The starting design is a 126-residue nanobody set against 3-dehydroquinate dehydratase. Its long CDR3 loop makes most of the contacts, with CDR1 on one flank and CDR2 and the framework on the other. All structures and outcomes here come from computer modelling, and none is a measurement.

Target sequence: MNNILVINGPNLNLLGKREPDIYGNITLENINQKIKLHFKNEDLKIDFFQSNEEGKIIDKIIESEKKYNAIVINPAAYSHYSIAILDAMRSINIPVVEVHLSNIYKREEYRKKSVTAEASLGVISGFGYYGYIMAIEFILNNLVRER

Starting nanobody: QVQLVESGGGLVQAGDSLRLSCAASGRTSDTVAMGWFRQALGKEREFVAVIFLEPGTTYYTDSVKGRFTISRDNAKNTVYLQMNSLKPEDTAVYYCARDLGIEYPGAKPGEDYDYWGQGTQVTVSS

Co-folded model of the target and the binder:
């Protein structure tokens, strides 16, 4: 059985719940269900974790090395400035794939740089929730099942 | 529901300094960042500066680096833009805006900010 952890950063728990005319109606729970449904026939366990607190994300990254084969992370705002999360990602030996719901290269200048990308195996940006699916498919077919 | 009120605009001469204030009220506790934007007559609104509230990290557009400083006063729920060495090309309506920090598909410049102030005019004469 393969174990993958999906980590979501600050305020993604508010997606679909706050200012829906701006942020839309799809919730993080909806996204997590779409991911689970997509992989329902795989021998795969997907766990989900969300926190607004940098320290809890760091702790989750570090403790995951013993429990998971890979991480898919959307660091949200922290991707643009958190050296602490970058360092946590560097400290573990399992692959981390970074996902952004938006195309960060279409956003404000200060959002176009991902500090955490330096520790990521790769970055998927601009494909909404399907970016998580792409990340997990890559991990399954290239890192845990194929050589 | 968040209200943002800018103040401190006015007419000044080139080389002068001016300090803008943005007072925030309402549901502000989940705010990730506060930003300043400006719109000169006949031009699109452009980004000026942002402060990420929790760590205090700041970022500036290139044309204001070294001259403008964004800061905050947590006790007053207020964000400031200190504008030094003002130039005629800094003339614009200045807006403050609140970023809740929710990433969503299709986000574009200026669309990350869910609440905006009404703006304050800054005019710099040569």
């Amino acid at each position: 059985m393969n174990n993958i952890l999906v980590i979501n950063g600050p305020n993604l728990n508010l997606l679909g719940k706050r200012e829906p005319d701006i942020y839309g109606n799809i919730t993080l729970e909806n996204i997590n269900q779409k991911i689970k449904l997509h992989f329902k026939n795989e021998d795969l366990k997907i766990d989900f974790f969300q926190s607004n607190e940098e320290g809890k994300i760091i702790d989750k990254i570090i403790e995951s090395e013993k429990k998971y084969n890979a991480i898919v992370i959307n660091p949200a705002a922290y991707s643009h400035y958190s050296i602490a999360i970058l360092d946590a990602m560097r400290s573990i030996n399992i692959p981390v794939v970074e996902v952004h719901l938006s195309n960060i290269y279409k956003r404000e200048e200060y959002r176009k740089k991902s500090v955490t990308a330096e520790a990521s195996l790769g970055v998927i940006s601009g494909f909404g929730y399907y970016g998580y699916i792409m990340a997990i498919e890559f991990i399954l077919n290239n890192l845990v099942r194929e050589r | 529901q968040v209200q943002l009120v800018e103040s401190g605009g006015g007419l000044v001469q080139a080389g002068d300094s001016l300090r803008l204030s943005c007072a925030a009220s309402g549901r502000t506790s989940d705010t990730v960042a506060m930003g300043w934007f400006r719109q000169a007559l006949g031009k699109e609104r452009e980004f000026v500066a942002v402060i990420f509230l929790e760590p205090g990290t700041t970022y500036y557009t290139d044309s204001v680096k070294g001259r403008f400083t964004i800061s905050r006063d947590n006790a007053k729920n207020t964000v400031y833009l200190q504008m030094n060495s003002l130039k005629p090309e800094d003339t614009a309506v200045y807006y403050c805006a609140r970023d809740l920090g929710i990433e969503y598909p299709g986000a574009k410049p200026g669309e990350d900010y869910d609440y905006w102030g009404q703006g304050t005019q800054v005019t710099v004469s040569s």

Residues are numbered sequentially along each chain, without an antibody numbering scheme. In CDR3, Glu103 reaches the target's Asn74, His100 and Ser102, while Asp99 and Asp112 pair with target Arg111. CDR2 rests on target Tyr81 and Tyr110. Each trial mutates the working design, the best nanobody so far.

## Trial 1: Positions 100 and 115

Problem: What happens in CDR3 with lysine in place of Leu100 and asparagine in place of Tyr115?

Solution: Computed binding goes down, and both are dropped. Lysine gives up leucine's packing on target Leu14, Arg18 and Tyr23, and asparagine loses the hydrogen bond to target Glu19. The nanobody's Arg27 also loses its salt bridge to Glu19. Either mutation could be responsible.

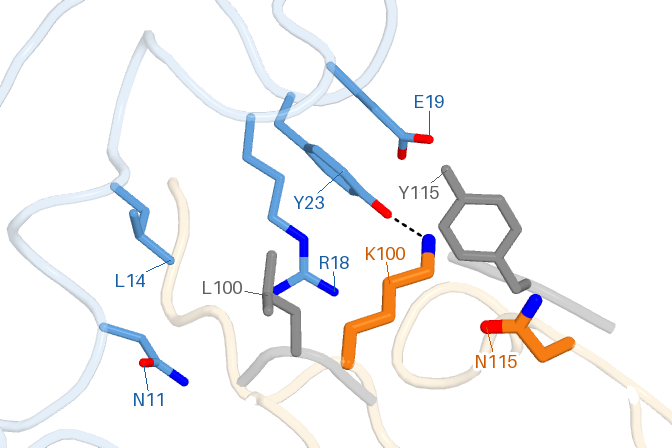
Lys100 and Asn115 near target Arg18, Glu19 and Tyr23, with old side chains gray, new ones orange and target residues blue. The close-ups each come from a single predicted structure, whose polar contacts are dashed; the text counts only contacts that most of the models share.

## Trial 2: Position 100

Problem: How does isoleucine do in place of Leu100?

Solution: Computed binding holds steady, so leucine stays. Isoleucine keeps the backbone hydrogen bond to target Asn11 and the packing on target Tyr23. It leaves target Leu14 and Arg18, which suggests those contacts matter little.

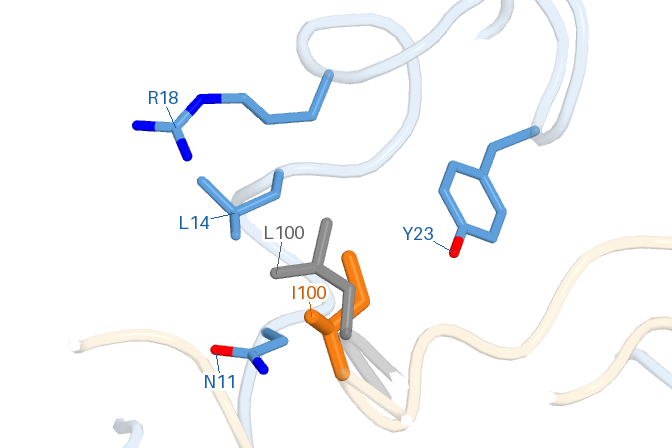
Isoleucine in place of Leu100, near target Asn11, Leu14, Arg18 and Tyr23.

## Trial 3: Position 103

Problem: What comes of aspartate in place of Glu103 in CDR3?

Solution: This is expected to help, and it joins the working design. Aspartate, one carbon shorter, keeps hydrogen bonds to target Asn74 and Ser102 and to the backbone of target Leu101 and Ser102. It loses the bond to target His100 but gains a salt bridge to target Arg107, whose backbone now bonds with the nanobody's Ile102. The shorter acid may let the loop settle better.

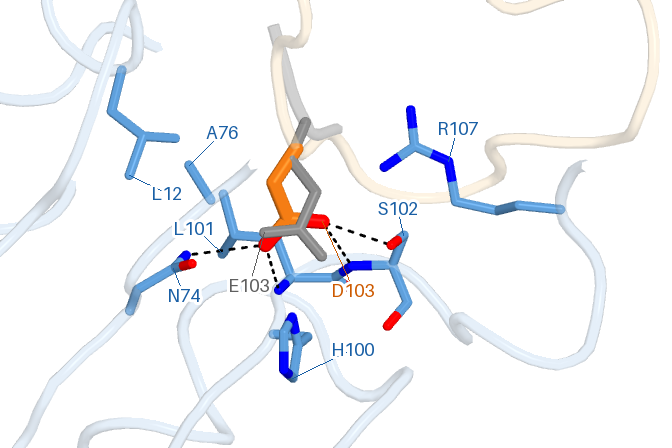
Aspartate in place of Glu103, among target Asn74, His100, Leu101, Ser102 and Arg107.

## Trial 4: Positions 54 and 101

Problem: What about methionine in place of Glu54 in CDR2 and histidine in place of Gly101 in CDR3?

Solution: The pair is expected to hurt and is discarded. Where glycine only grazed the target, histidine packs on its Ala77, His80 and Arg111 and hydrogen-bonds to the latter two. But position 54 loses its backbone bond to target Tyr81, and the nanobody's Tyr115 loses its bond to target Glu19. Added contacts do not guarantee a gain.

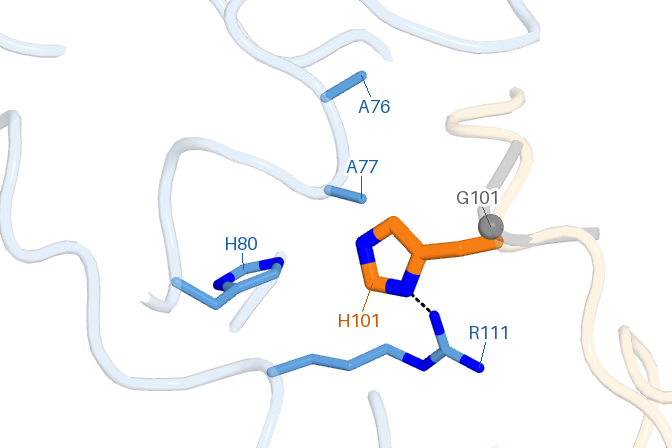
Histidine in place of Gly101, beside target Ala77, His80 and Arg111.

## Trial 5: Positions 33, 100 and 115

Problem: What follows from glutamate in place of Ala33, threonine in place of Leu100 and glycine in place of Tyr115?

Solution: Computed binding falls, so none is kept. Glu33, in CDR1, gains a hydrogen bond to target Tyr110 and a salt bridge to target Arg111, and Thr100 bonds to target Tyr23. Against that, Gly115 cannot reach target Glu19, and the nanobody's Ile102 loses its backbone bond to target Arg107. Those losses may outweigh the gains.

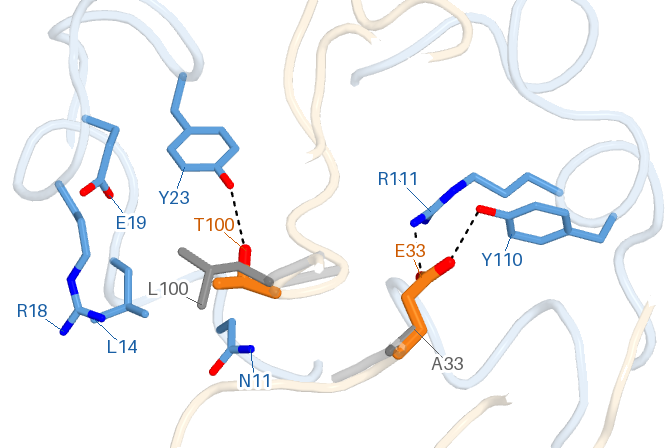
Thr100 and Glu33, with target Asn11, Tyr23, Tyr110 and Arg111.

## Trial 6: Positions 103 and 107

Problem: How does CDR3 respond to tryptophan in place of Asp103 and serine in place of Ala107?

Solution: Computed binding drops sharply, and the pair is rejected. Ala107 had rested on target Arg107, and Asp103 had held a network of hydrogen bonds. The model now finds no reliable placement for the nanobody, so new contacts cannot be read. A bulky ring in a site suited to a small acid is the likelier cause, though it is not tested alone.

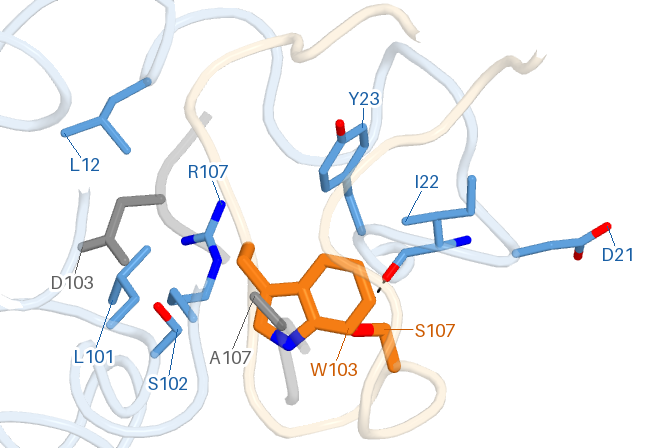
Trp103 and Ser107, with target Tyr23, Leu101, Ser102 and Arg107.

## Trial 7: Positions 100, 109 and 112

Problem: What if CDR3 has phenylalanine in place of Leu100, arginine in place of Pro109 and tryptophan in place of Asp112?

Solution: The set is expected to hurt badly and is left behind. Phe100 packs on target Leu14, Arg18 and Tyr23, but Arg109 only brushes target Lys106 and Arg107, where proline had packed. Trp112 forfeits salt bridges to target Arg107 and Arg111. Removing an acid and adding a base probably suits this positive patch poorly.

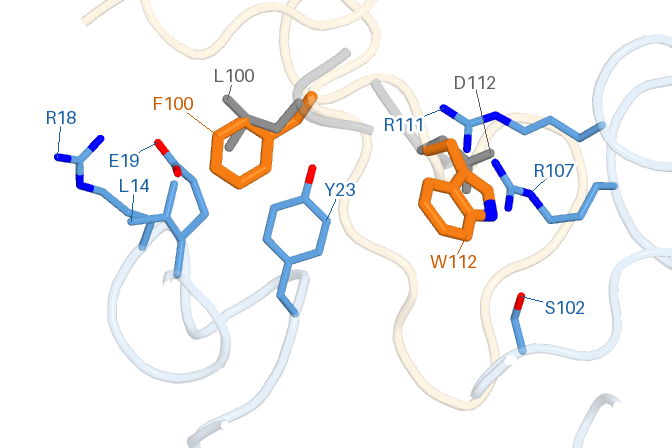
Phe100 and Trp112, with target Arg18, Tyr23, Arg107 and Arg111.

## Trial 8: Positions 100 and 104

Problem: What is the effect of proline in place of Leu100 and arginine in place of Tyr104?

Solution: Computed binding is about the same, and the working design stands. Proline preserves the backbone bond to target Asn11. Arginine packs on target Ile22 and Tyr23 as tyrosine did, and adds a bond to Ile22's backbone. Its long carbon chain seems able to stand in for the ring.

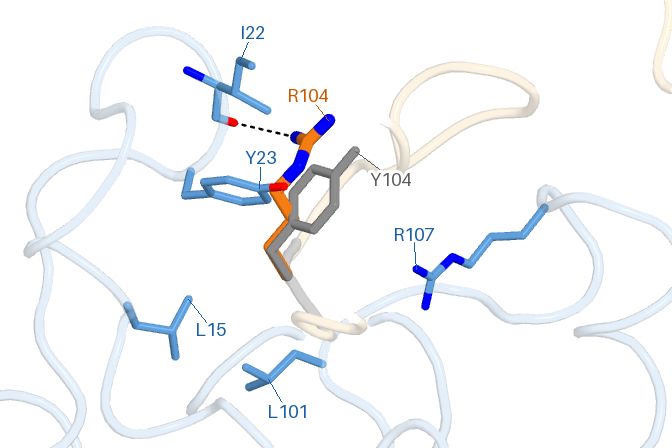
Arginine in place of Tyr104, beside target Ile22 and Tyr23.

## Trial 9: Positions 101 and 102

Problem: How does CDR3 fare with valine in place of Gly101 and aspartate in place of Ile102?

Solution: Computed binding goes up, and both carry forward. Valine takes over isoleucine's packing on target Asn11 and Tyr23. Aspartate lies against target Ala76 and Ala77, hydrogen-bonds to target His80 and forms a salt bridge with target Arg111. Although the nanobody's Asp103 loses its salt bridge to target Arg107, the pair appears to divide the work well, one packing and the other matching charge.

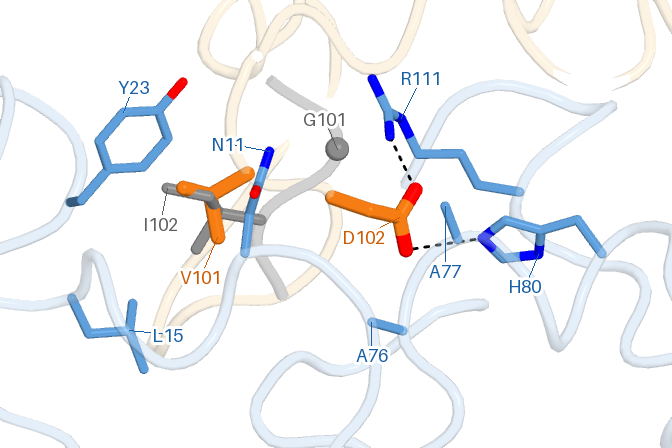
Val101 and Asp102, among target Asn11, Tyr23, His80 and Arg111.

## Trial 10: Positions 101, 102 and 104

Problem: What happens with aspartate in place of Val101, valine in place of Asp102 and arginine in place of Tyr104?

Solution: Computed binding plunges, and all three are dropped. No trustworthy arrangement of the complex emerges. Arg104 was tolerated in trial 8, so suspicion falls on the swap, which removes both valine's packing on target Tyr23 and the acid that paired with target Arg111.

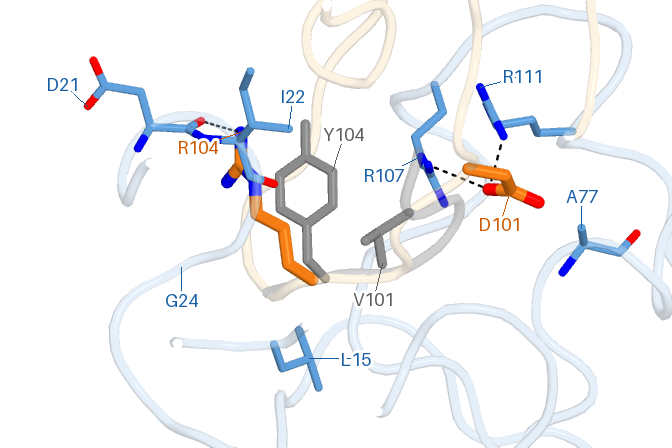
Asp101 and Arg104, with target Ile22, Ala77, Arg107 and Arg111.

## Trial 11: Positions 27 and 32

Problem: What does CDR1 make of histidine in place of Arg27 and threonine in place of Val32?

Solution: The pair is expected to make little difference and is not adopted. Histidine eases a close approach between positive charges at target Arg18 but gives up packing there. Threonine adds a hydrogen bond to target Asn11, which valine only skimmed. These effects may be small or may cancel.

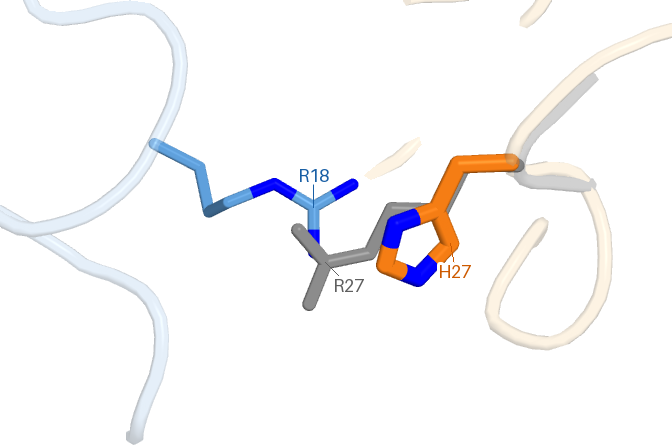
Histidine in place of Arg27, near target Arg18.

## Trial 12: Positions 54, 102 and 105

Problem: What about phenylalanine in place of Glu54, glutamine in place of Asp102 and leucine in place of Pro105?

Solution: This is expected to hurt greatly, and nothing is kept. The model cannot dock the nanobody with confidence. Neutral glutamine cannot replace aspartate's salt bridge to target Arg111. The other mutations alter residues that touched target Tyr81 and Leu101, however, so the cause remains open.

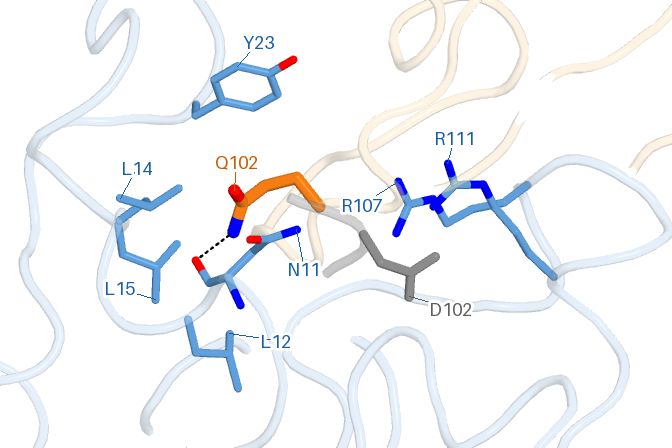
Glutamine in place of Asp102, with target Asn11, Tyr23, Arg107 and Arg111.

## Trial 13: Positions 57 and 103

Problem: What results from valine in place of Thr57 in CDR2 and glutamate in place of Asp103?

Solution: Computed binding goes down steeply, so both are discarded. Valine packs on target Tyr81 just as threonine did. Glutamate bonds to target His100 but loses the bonds to target Asn74, Leu101 and Ser102. It made those in the starting design, so the remodelled loop may no longer accommodate its length.

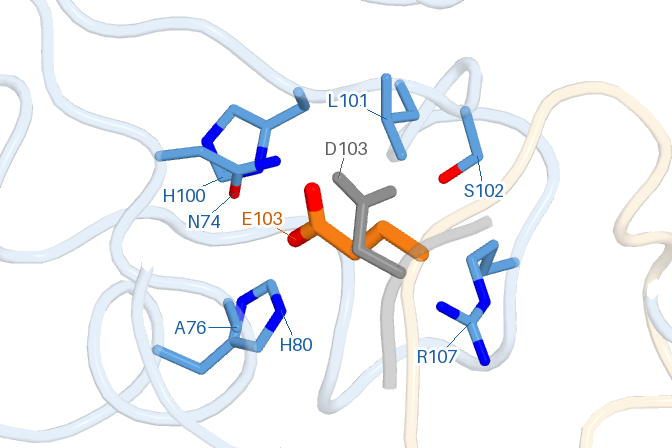
Glutamate in place of Asp103, near target Asn74, His100, Leu101 and Ser102.

## Trial 14: Positions 59, 105 and 115

Problem: How do methionine in place of Tyr59, serine in place of Pro105 and arginine in place of Tyr115 work together?

Solution: They are expected to help, and all enter the working design. In CDR2, flexible methionine trades a bond to target His80's backbone for packing on target His80 and Tyr81, while staying on target Tyr110. Arginine turns a hydrogen bond with target Glu19 into a salt bridge. Serine largely gives up proline's contact with target Leu101. No single mutation can be credited.

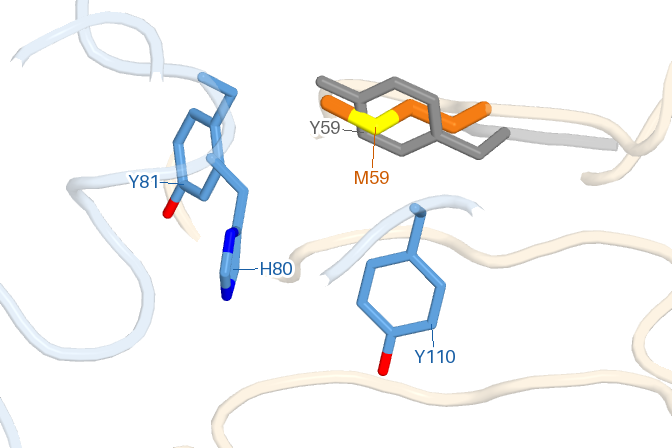
Methionine in place of Tyr59, against target His80, Tyr81 and Tyr110.

## Trial 15: Position 50

Problem: What does glycine in place of Val50 do in CDR2?

Solution: Computed binding falls a long way, and valine stays. Glycine has no side chain to pack on target Tyr110, and the nanobody's Met59 also comes off target His80 and Tyr81. Valine probably both covers Tyr110 and supports the surrounding cluster.

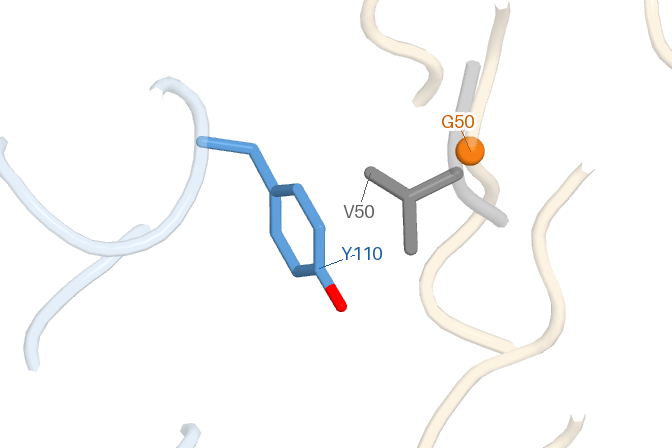
Glycine in place of Val50, beside target Tyr110.

## Trial 16: Positions 57, 59 and 113

Problem: What comes of tryptophan in place of Thr57, leucine in place of Met59 and histidine in place of Tyr113?

Solution: The trio is expected to hurt substantially and is rejected. Tryptophan still packs on target Tyr81, but branched leucine keeps only target Tyr110 of methionine's three partners. Histidine, in CDR3, retains the hydrogen bond to Tyr110 without the packing. Thinner coverage of these aromatic rings may explain the loss.

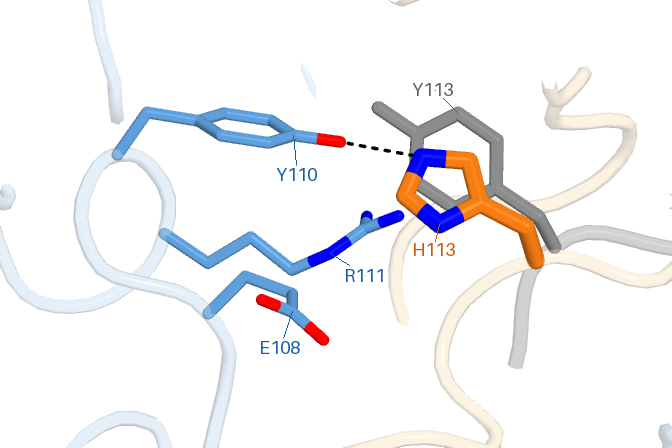
Histidine in place of Tyr113, near target Glu108, Tyr110 and Arg111.

## Trial 17: Positions 52 and 57

Problem: How does CDR2 do with tyrosine in place of Phe52 and glutamate in place of Thr57?

Solution: Computed binding goes down markedly, and neither is kept. Position 52 loses its packing on target His80, and the nanobody's Tyr113 stops packing on target Tyr110, while glutamate stays on target Tyr81. Extra polarity may be unwelcome here, but these modest contact changes do not fully explain the drop.

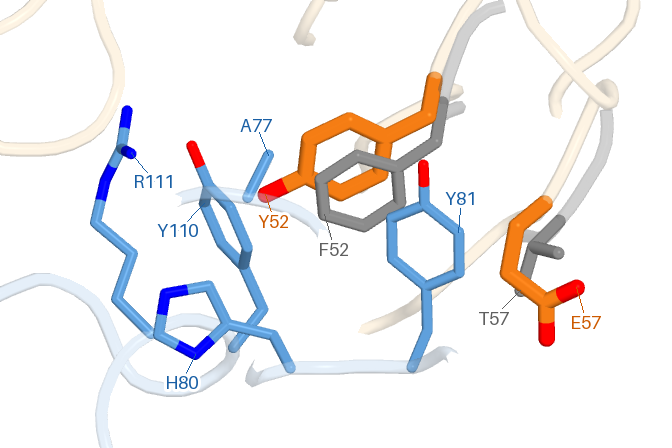
Tyr52 and Glu57, with target Ala77, His80, Tyr81 and Tyr110.

## What the target wants

The best design overall comes from trial 14 and is predicted to bind far better than the start, with a confidently modelled interface. It carries Met59, Val101, Asp102, Asp103, Ser105 and Arg115.

Final nanobody: QVQLVESGGGLVQAGDSLRLSCAASGRTSDTVAMGWFRQALGKEREFVAVIFLEPGTTMYTDSVKGRFTISRDNAKNTVYLQMNSLKPEDTAVYYCARDLVDDYSGAKPGEDYDRWGQGTQVTVSS

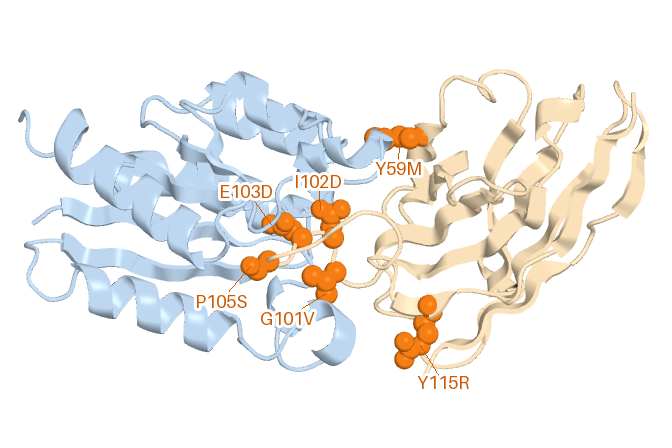
The final complex, with the target pale blue, the nanobody pale orange and mutated side chains as orange spheres.

The predictions favor an acidic CDR3. Its Asp103 fits the polar site around target Asn74 and Ser102, Asp102 meets target His80 and Arg111, and Asp112 pairs with target Arg107 and Arg111. Alongside, Val101 supplies compact nonpolar packing on target Tyr23, and Arg115 complements target Glu19.

They also favor hydrophobic cover for target His80, Tyr81 and Tyr110, provided by the nanobody's Val50, Phe52 and Met59. Binder positions 27, 32, 100 and 104 appear more forgiving.

The clearest thing to avoid is stripping the side chain from position 50. Trials with combined mutations also argue against lengthening Asp103, removing the acids at 102 or 112, replacing Thr57 and losing contact with target Glu19.